# Editing a nanobody against a calcineurin-like phosphoesterase

The target is a calcineurin-like phosphoesterase domain-containing protein from Coriobacteriia.

Target sequence: MTNYYTSDLHLGHANIIKLCNRPFHTVEEMDHALIDNWNARVHRDDHVYIVGDFSFRSKRPVSDYFDKLAGHKHLIIGNHDGSWMRNFDLEAFFESVDNELMIVDRNRHVIMNHYPLMTFPRKSYLVYGHIHNDKPASYWPVLKTYEHALNASVEVNGYMPVTLDELITNNAMWRSDEA

Starting nanobody, numbered sequentially along the chain: QVQLVESGGGLVQAGGSLRLSCAASGNIFPAYKMGWYRQTPGSQRELVATIQSYKNNFAGNTNYVDSVKGRFTISGDNAKNTVYLQMSSLKPEDTAVYYCNLKNYAGGDVPGGSYWGQGTQVTVSS

Backbone model:
Amino acid sequence: MTNYYTSDLHLGHANIIKLCNRPFHTVEEMDHALIDNWNARVHRDDHVYIVGDFSFRSKRPVSDYFDKLAGHKHLIIGNHDGSWMRNFDLEAFFESVDNELMIVDRNRHVIMNHYPLMTFPRKSYLVYGHIHNDKPASYWPVLKTYEHALNASVEVNGYMPVTLDELITNNAMWRSDEA
Amino acid sequence: QVQLVESGGGLVQAGGSLRLSCAASGNIFPAYKMGWYRQTPGSQRELVATIQSYKNNFAGNTNYVDSVKGRFTISGDNAKNTVYLQMSSLKPEDTAVYYCNLKNYAGGDVPGGSYWGQGTQVTVSS
């Protein structure tokens, strides 16, 4: 049993490809790649924590994506999830649905919120999404100094669900990658 | 675990053109980012251009530093794990060692990391 983290998949959202410079030609190609990458790593008894913005503006029902995704799924609600959640039986697909969630992952405390928080419990990791691969000038100078604040967006993590140790590695590389 | 080999540098007159190549080999994760950086003696490496790939498919999503926009073009060859930097309207201030970079995400058996080539010299004479 392994815990995986991901965020901001934006399944079905064609415009995200251009907005975030994702390496896909079409929304169909993107959705297939995201699902394949998930299923290549996640097994039946594993847990995946989706730190918001699972789907947005899809032409497909969200159940079509969930029926293809392995493992136990946990949703931390993002700003784009509200539109598909209203007509969906969340308990049929998610083991938990929260605005903010704390777990223990191999003796490490992990707090999850869709938004990057400016403060969080000492000795914990924050896992967040929302900003994708962007580094907004208004708060990035502070956020980049928080080594325990980890961006789970697919753009930062190779378009796949990742373990906590992989999050740490990818975030260290992403923080140092300044243009 | 990842090797990058740059080629195509040299001496060129101002206003001229060069095409740099960077061939990548080794344990590369399906989603990765490649780019070109340049460095003059006594300065830090600076970004020139980047391009992203998924399963060696370069979809054309690119990024450039302002000083090279409209003059340099980064592209990829889907079949060869190779990126190119087409440099046009070269200026003496473009003189530098140009380095290829690959950022490989951590996942599964891929340890992740940032990998650099040995560099190729570009010299633009007036």

All structures here are computed, and so is every verdict on whether an edit strengthens, weakens or maintains binding.

1. What does G107P do in the binder's CDR3? The predicted effect is strongly negative. G107 only grazes the target's R41, M160 and E166, yet with proline the binder cannot be placed reliably. Proline restricts the backbone and removes its amide hydrogen, which this loop may be unable to accommodate.

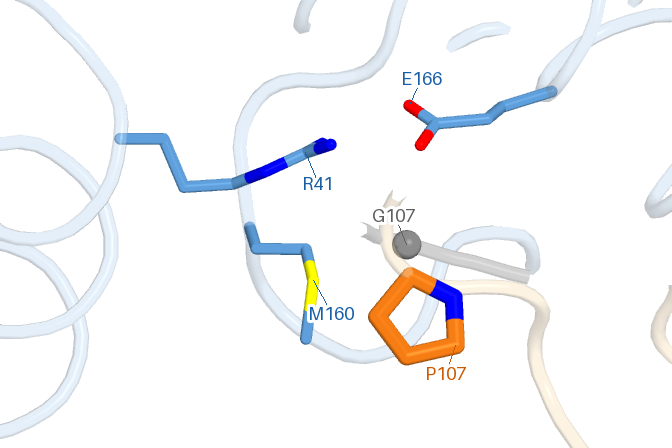
G107P beside the target's R41, M160 and E166, with the old side chain gray, the new one orange and target residues blue. Only one of the repeated predictions is pictured each time, with dashes for its possible hydrogen bonds; only those that persist from model to model count as bonds in the text.

2. How does Q52V, in CDR2, compare with the baseline? Its predicted effect is neutral. Q52 hydrogen-bonds to the backbone of the target's N21, whereas the short, nonpolar valine merely brushes P23. That bond appears dispensable, and the baseline keeps glutamine.

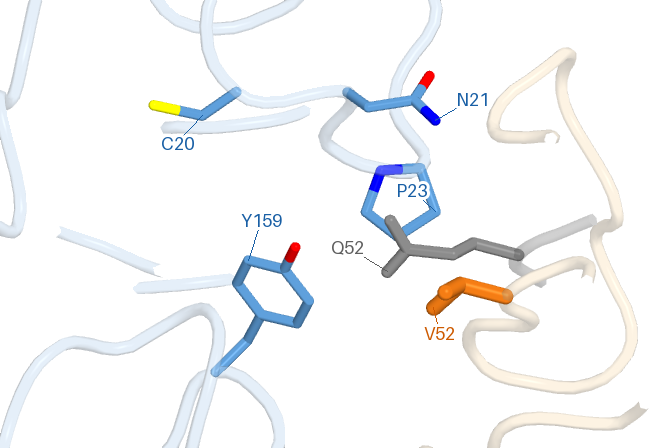
Q52V with the target's C20, N21, P23 and Y159.

3. What happens when Y105F removes a hydroxyl from CDR3? The predicted effect is again neutral, so tyrosine stays. Phenylalanine still lies against the target's V156, N157 and G158, but loses tyrosine's packing on N170 and its hydrogen bond to the E155 backbone. Elsewhere, the binder's N61 gains a hydrogen bond to the target's N21. The ring probably matters more than the hydroxyl.

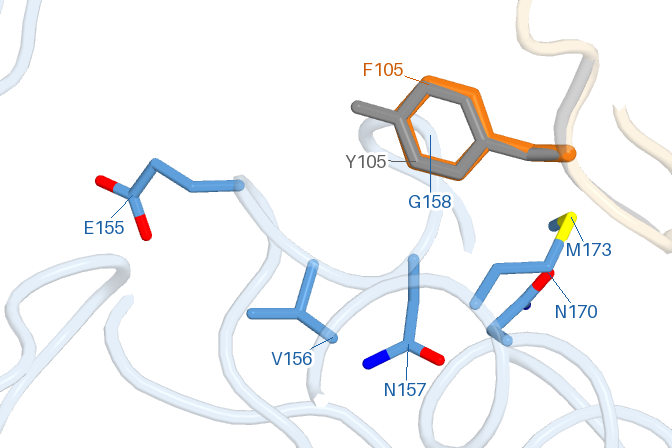
Y105F with the target's E155 to G158, N170 and M173.

4. What about serine in CDR3, G107S? The predicted effect is negligible, and the edit is not kept. Like glycine, serine makes only glancing contact with the target's R41, M160 and E166. A small side chain fits, which suggests that proline's trouble lay in its ring and backbone constraint.

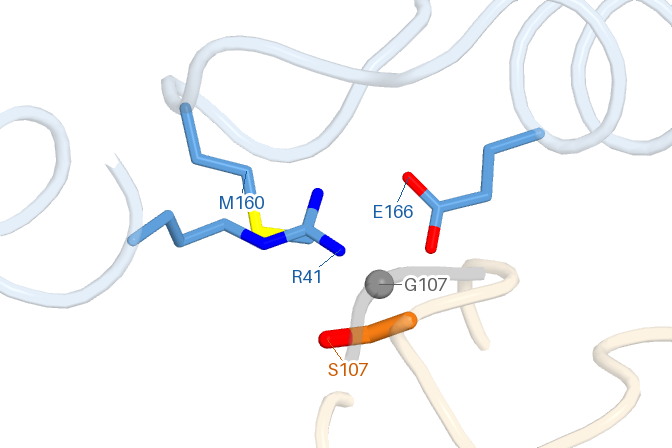
G107S with the target's R41, M160 and E166.

5. Next door, how does A106L fare? This design has a strongly negative predicted effect. A106 rests against the target's helical residues E166 and T169, while its backbone hydrogen-bonds to N170. With leucine, no dependable binding arrangement emerges, perhaps because the larger side chain holds the loop away from the helix.

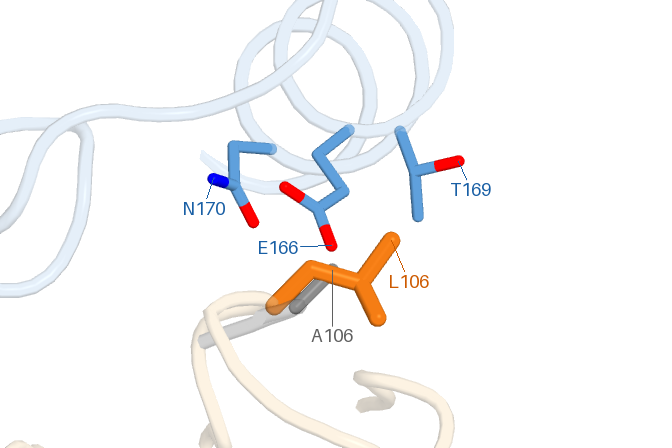
A106L with the target's E166, T169 and N170.

6. What follows from placing a charge in CDR3 with Y105E? The predicted effect is sharply negative. Tyrosine covers the target's V156 to G158 and N170, but the glutamate design finds no convincing pose. The likely costs are the loss of a broad aromatic face and the arrival of a negative charge near the target's E155.

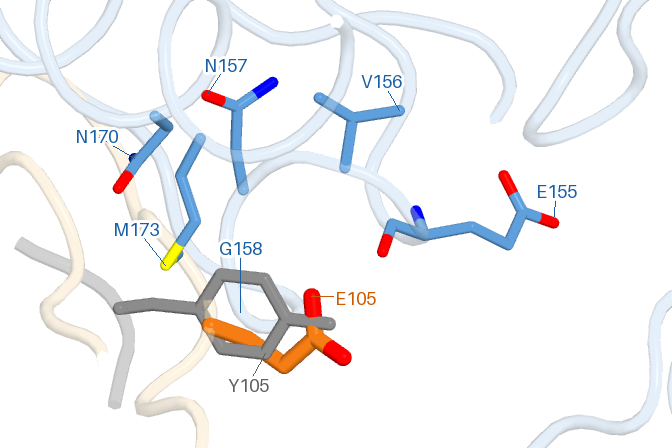
Y105E, laid onto the earlier design's pose, with the target's E155 to G158, N170 and M173.

7. How does a different branching pattern, A106I, compare with the baseline? The predicted effect is strongly negative. As with leucine, alanine's fit against the target's E166, T169 and N170 gives way to an uncertain placement. Both results point to a shortage of room.

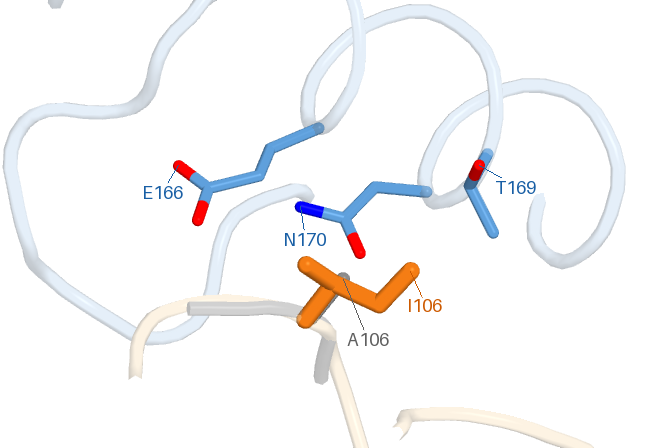
A106I with the target's E166, T169 and N170.

8. Back in CDR2, what does A59T bring? A negative predicted effect, so alanine remains. A59 nestles against the target's P23, F24 and H25, while threonine retains only P23. Its branched, more polar side chain seems to sit less closely against this loop.

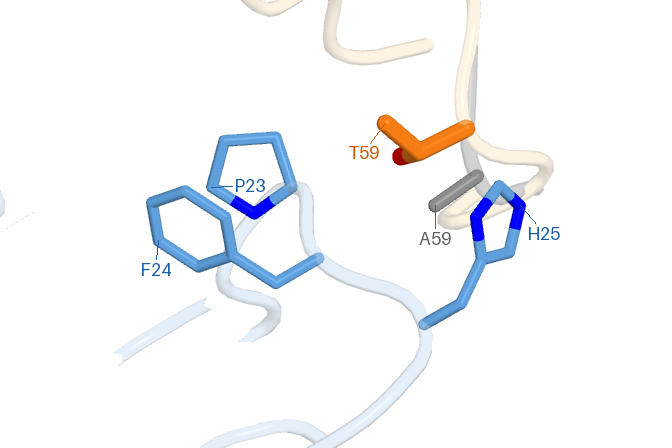
A59T with the target's P23, F24 and H25.

9. What is the result of P30E in CDR1? The predicted effect is positive, and this design becomes the baseline. P30 has no consistent contact with the target, and E30 just reaches the target's M160. Meanwhile, the binder's Q52 loses its bond to the N21 backbone. These contacts do not explain the gain, though removing proline may let CDR1 settle differently.

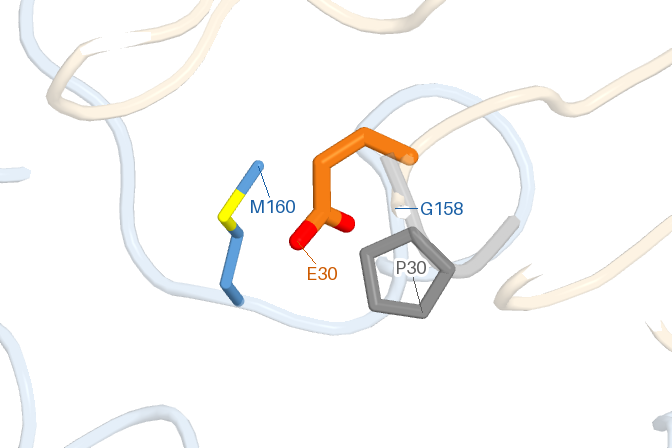
P30E, with the old binder laid onto the new pose, beside the target's G158 and M160.

10. With E30 in place, what does Y105W do? Its predicted effect is positive, and tryptophan joins the baseline. It keeps the packing on the target's V156 to G158, though not tyrosine's contacts with E155 and N170. The binder's Q52 regains its bond to N21, while its L47 and K55 lose contact with the target's A179 and N37, respectively. Since phenylalanine is tolerated and glutamate is not, a broader aromatic face plausibly suits this stretch.

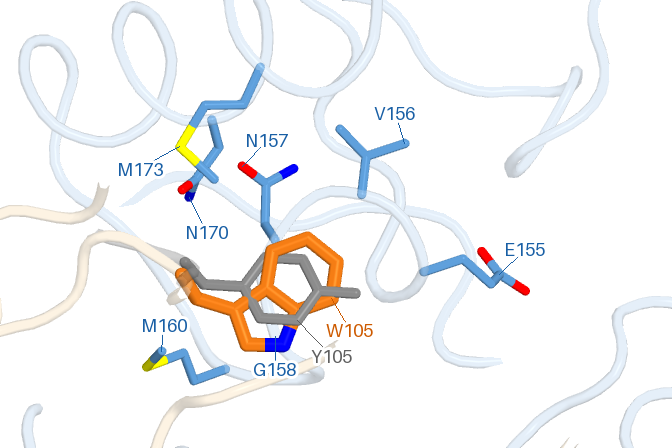
Y105W with the target's E155 to G158, M160, N170 and M173.

11. How does K33R, exchanging one basic residue for another in CDR1, turn out? The predicted effect is negative, and lysine is retained. Both side chains form a salt bridge with the target's D177. With arginine, the binder's K103 stops packing on D177, although its K55 recovers the hydrogen bond to N37. Arginine's bulkier tip may crowd the space around the aspartate.

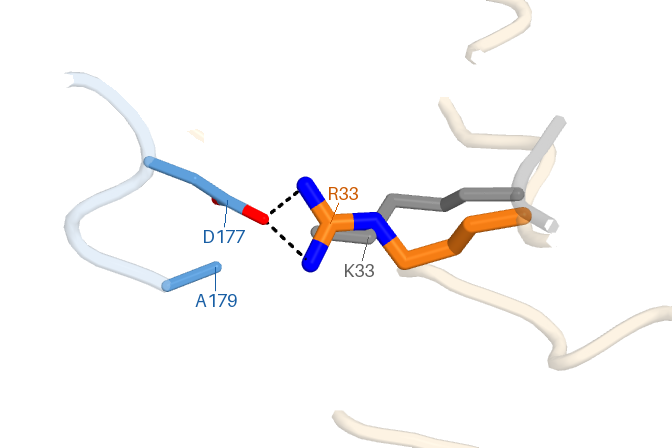
K33R with the target's D177 and A179.

12. What comes of Y54L in CDR2? Here the predicted effect is strongly negative. Leucine preserves tyrosine's packing on the target's P23, F24 and Y159, but cannot hydrogen-bond to N37. New packing by the binder's E30 on M160 and W105 on N170 does not compensate. The hydroxyl, the flat ring or both may matter, as this edit removes them together.

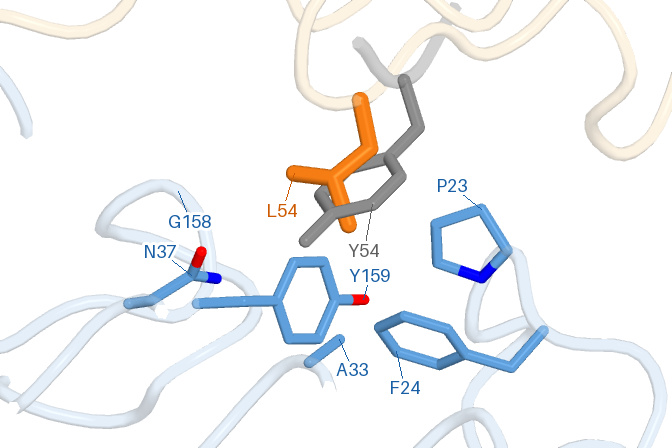
Y54L with the target's P23, F24, A33, N37, G158 and Y159.

13. What does lengthening a CDR3 side chain with N104Q do? The predicted effect is positive, and the edit is carried forward. Both amides only skim the target's M173. However, the binder's E30 now packs on the target's M160, and W105 on N170. The benefit may be indirect, through better seating of the loops, although the same contacts appear with Y54L and cannot alone ensure a gain.

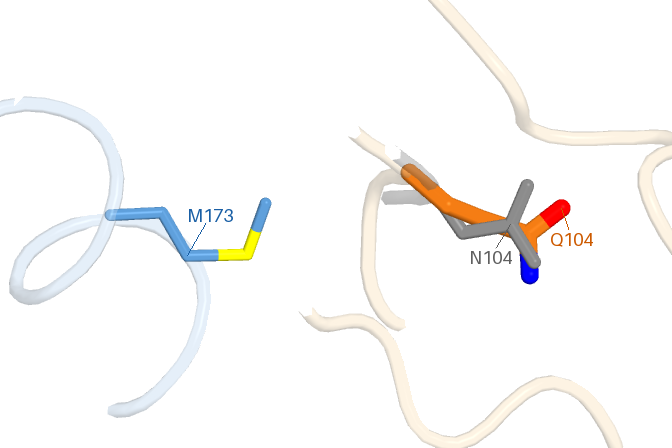
N104Q with the target's M173.

14. And the neighbouring edit, K103R? It gives a negative predicted effect, leaving the baseline unchanged. Arginine lies against the target's D177 just as lysine does, but the binder's E30 loses its packing on M160. The local contacts offer no clear explanation.

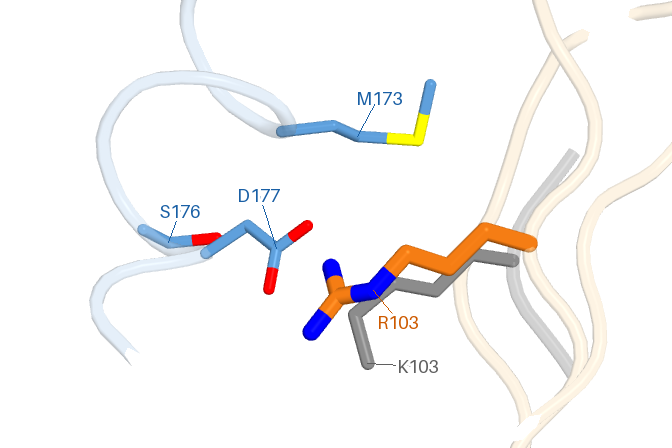
K103R with the target's M173, S176 and D177.

15. What happens with G108S in CDR3? The predicted effect is strongly negative. The G108 backbone hydrogen-bonds to the target's E166, whereas serine only brushes R41, M160 and E166. The binder seems to shift: its Q52 and N61 gain packing on P23, Y54 trades Y159 for A33, and E30 leaves M160. Glycine may permit a backbone shape that the E166 bond requires.

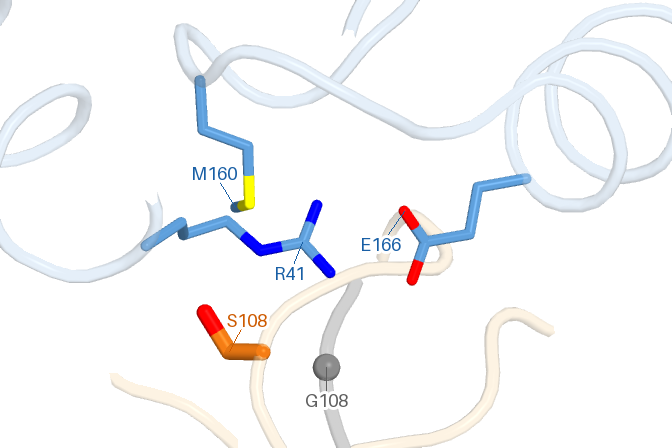
G108S with the target's R41, M160 and E166.

The best design overall combines P30E, Y105W and N104Q. Its predicted binding is far better than the starting nanobody's, and its interface is modelled with moderate confidence.

Final sequence: QVQLVESGGGLVQAGGSLRLSCAASGNIFEAYKMGWYRQTPGSQRELVATIQSYKNNFAGNTNYVDSVKGRFTISGDNAKNTVYLQMSSLKPEDTAVYYCNLKQWAGGDVPGGSYWGQGTQVTVSS

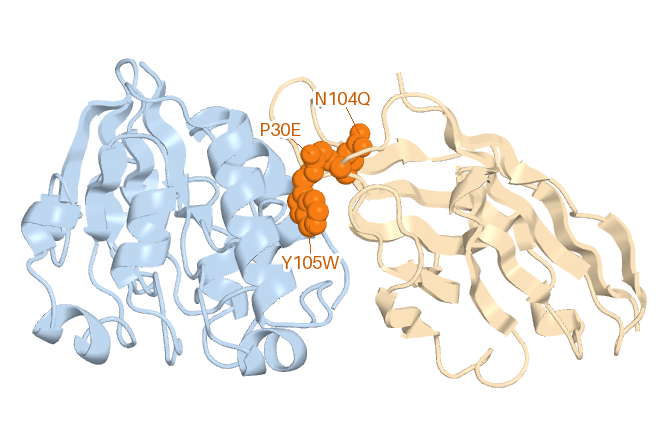
The final complex, with the target pale blue, the binder pale orange and the side chains that differ from the start as orange spheres.

So what does this target want from a binder? The predictions favor an aromatic residue at binder position 105, with tryptophan the best of those tried. In the final model it lies along the target's N157 to Y159 and N170, and hydrogen-bonds to the V156 backbone. Beside it, they favor a small A106 and a side-chain-free G108, whose backbones bond to the target's N170 and E166.

In CDR2, they favor Y54, which combines packing on the target's P23, F24 and Y159 with a hydrogen bond to N37, and a compact alanine at 59. Around the target's D177, lysine is preferred to arginine at both 33 and 103. The binder's E30 and Q104 help for less certain reasons, while 52 tolerates valine and 107 tolerates serine. The predictions argue against bulk at 106, proline at 107, serine at 108, glutamate at 105 and leucine at 54.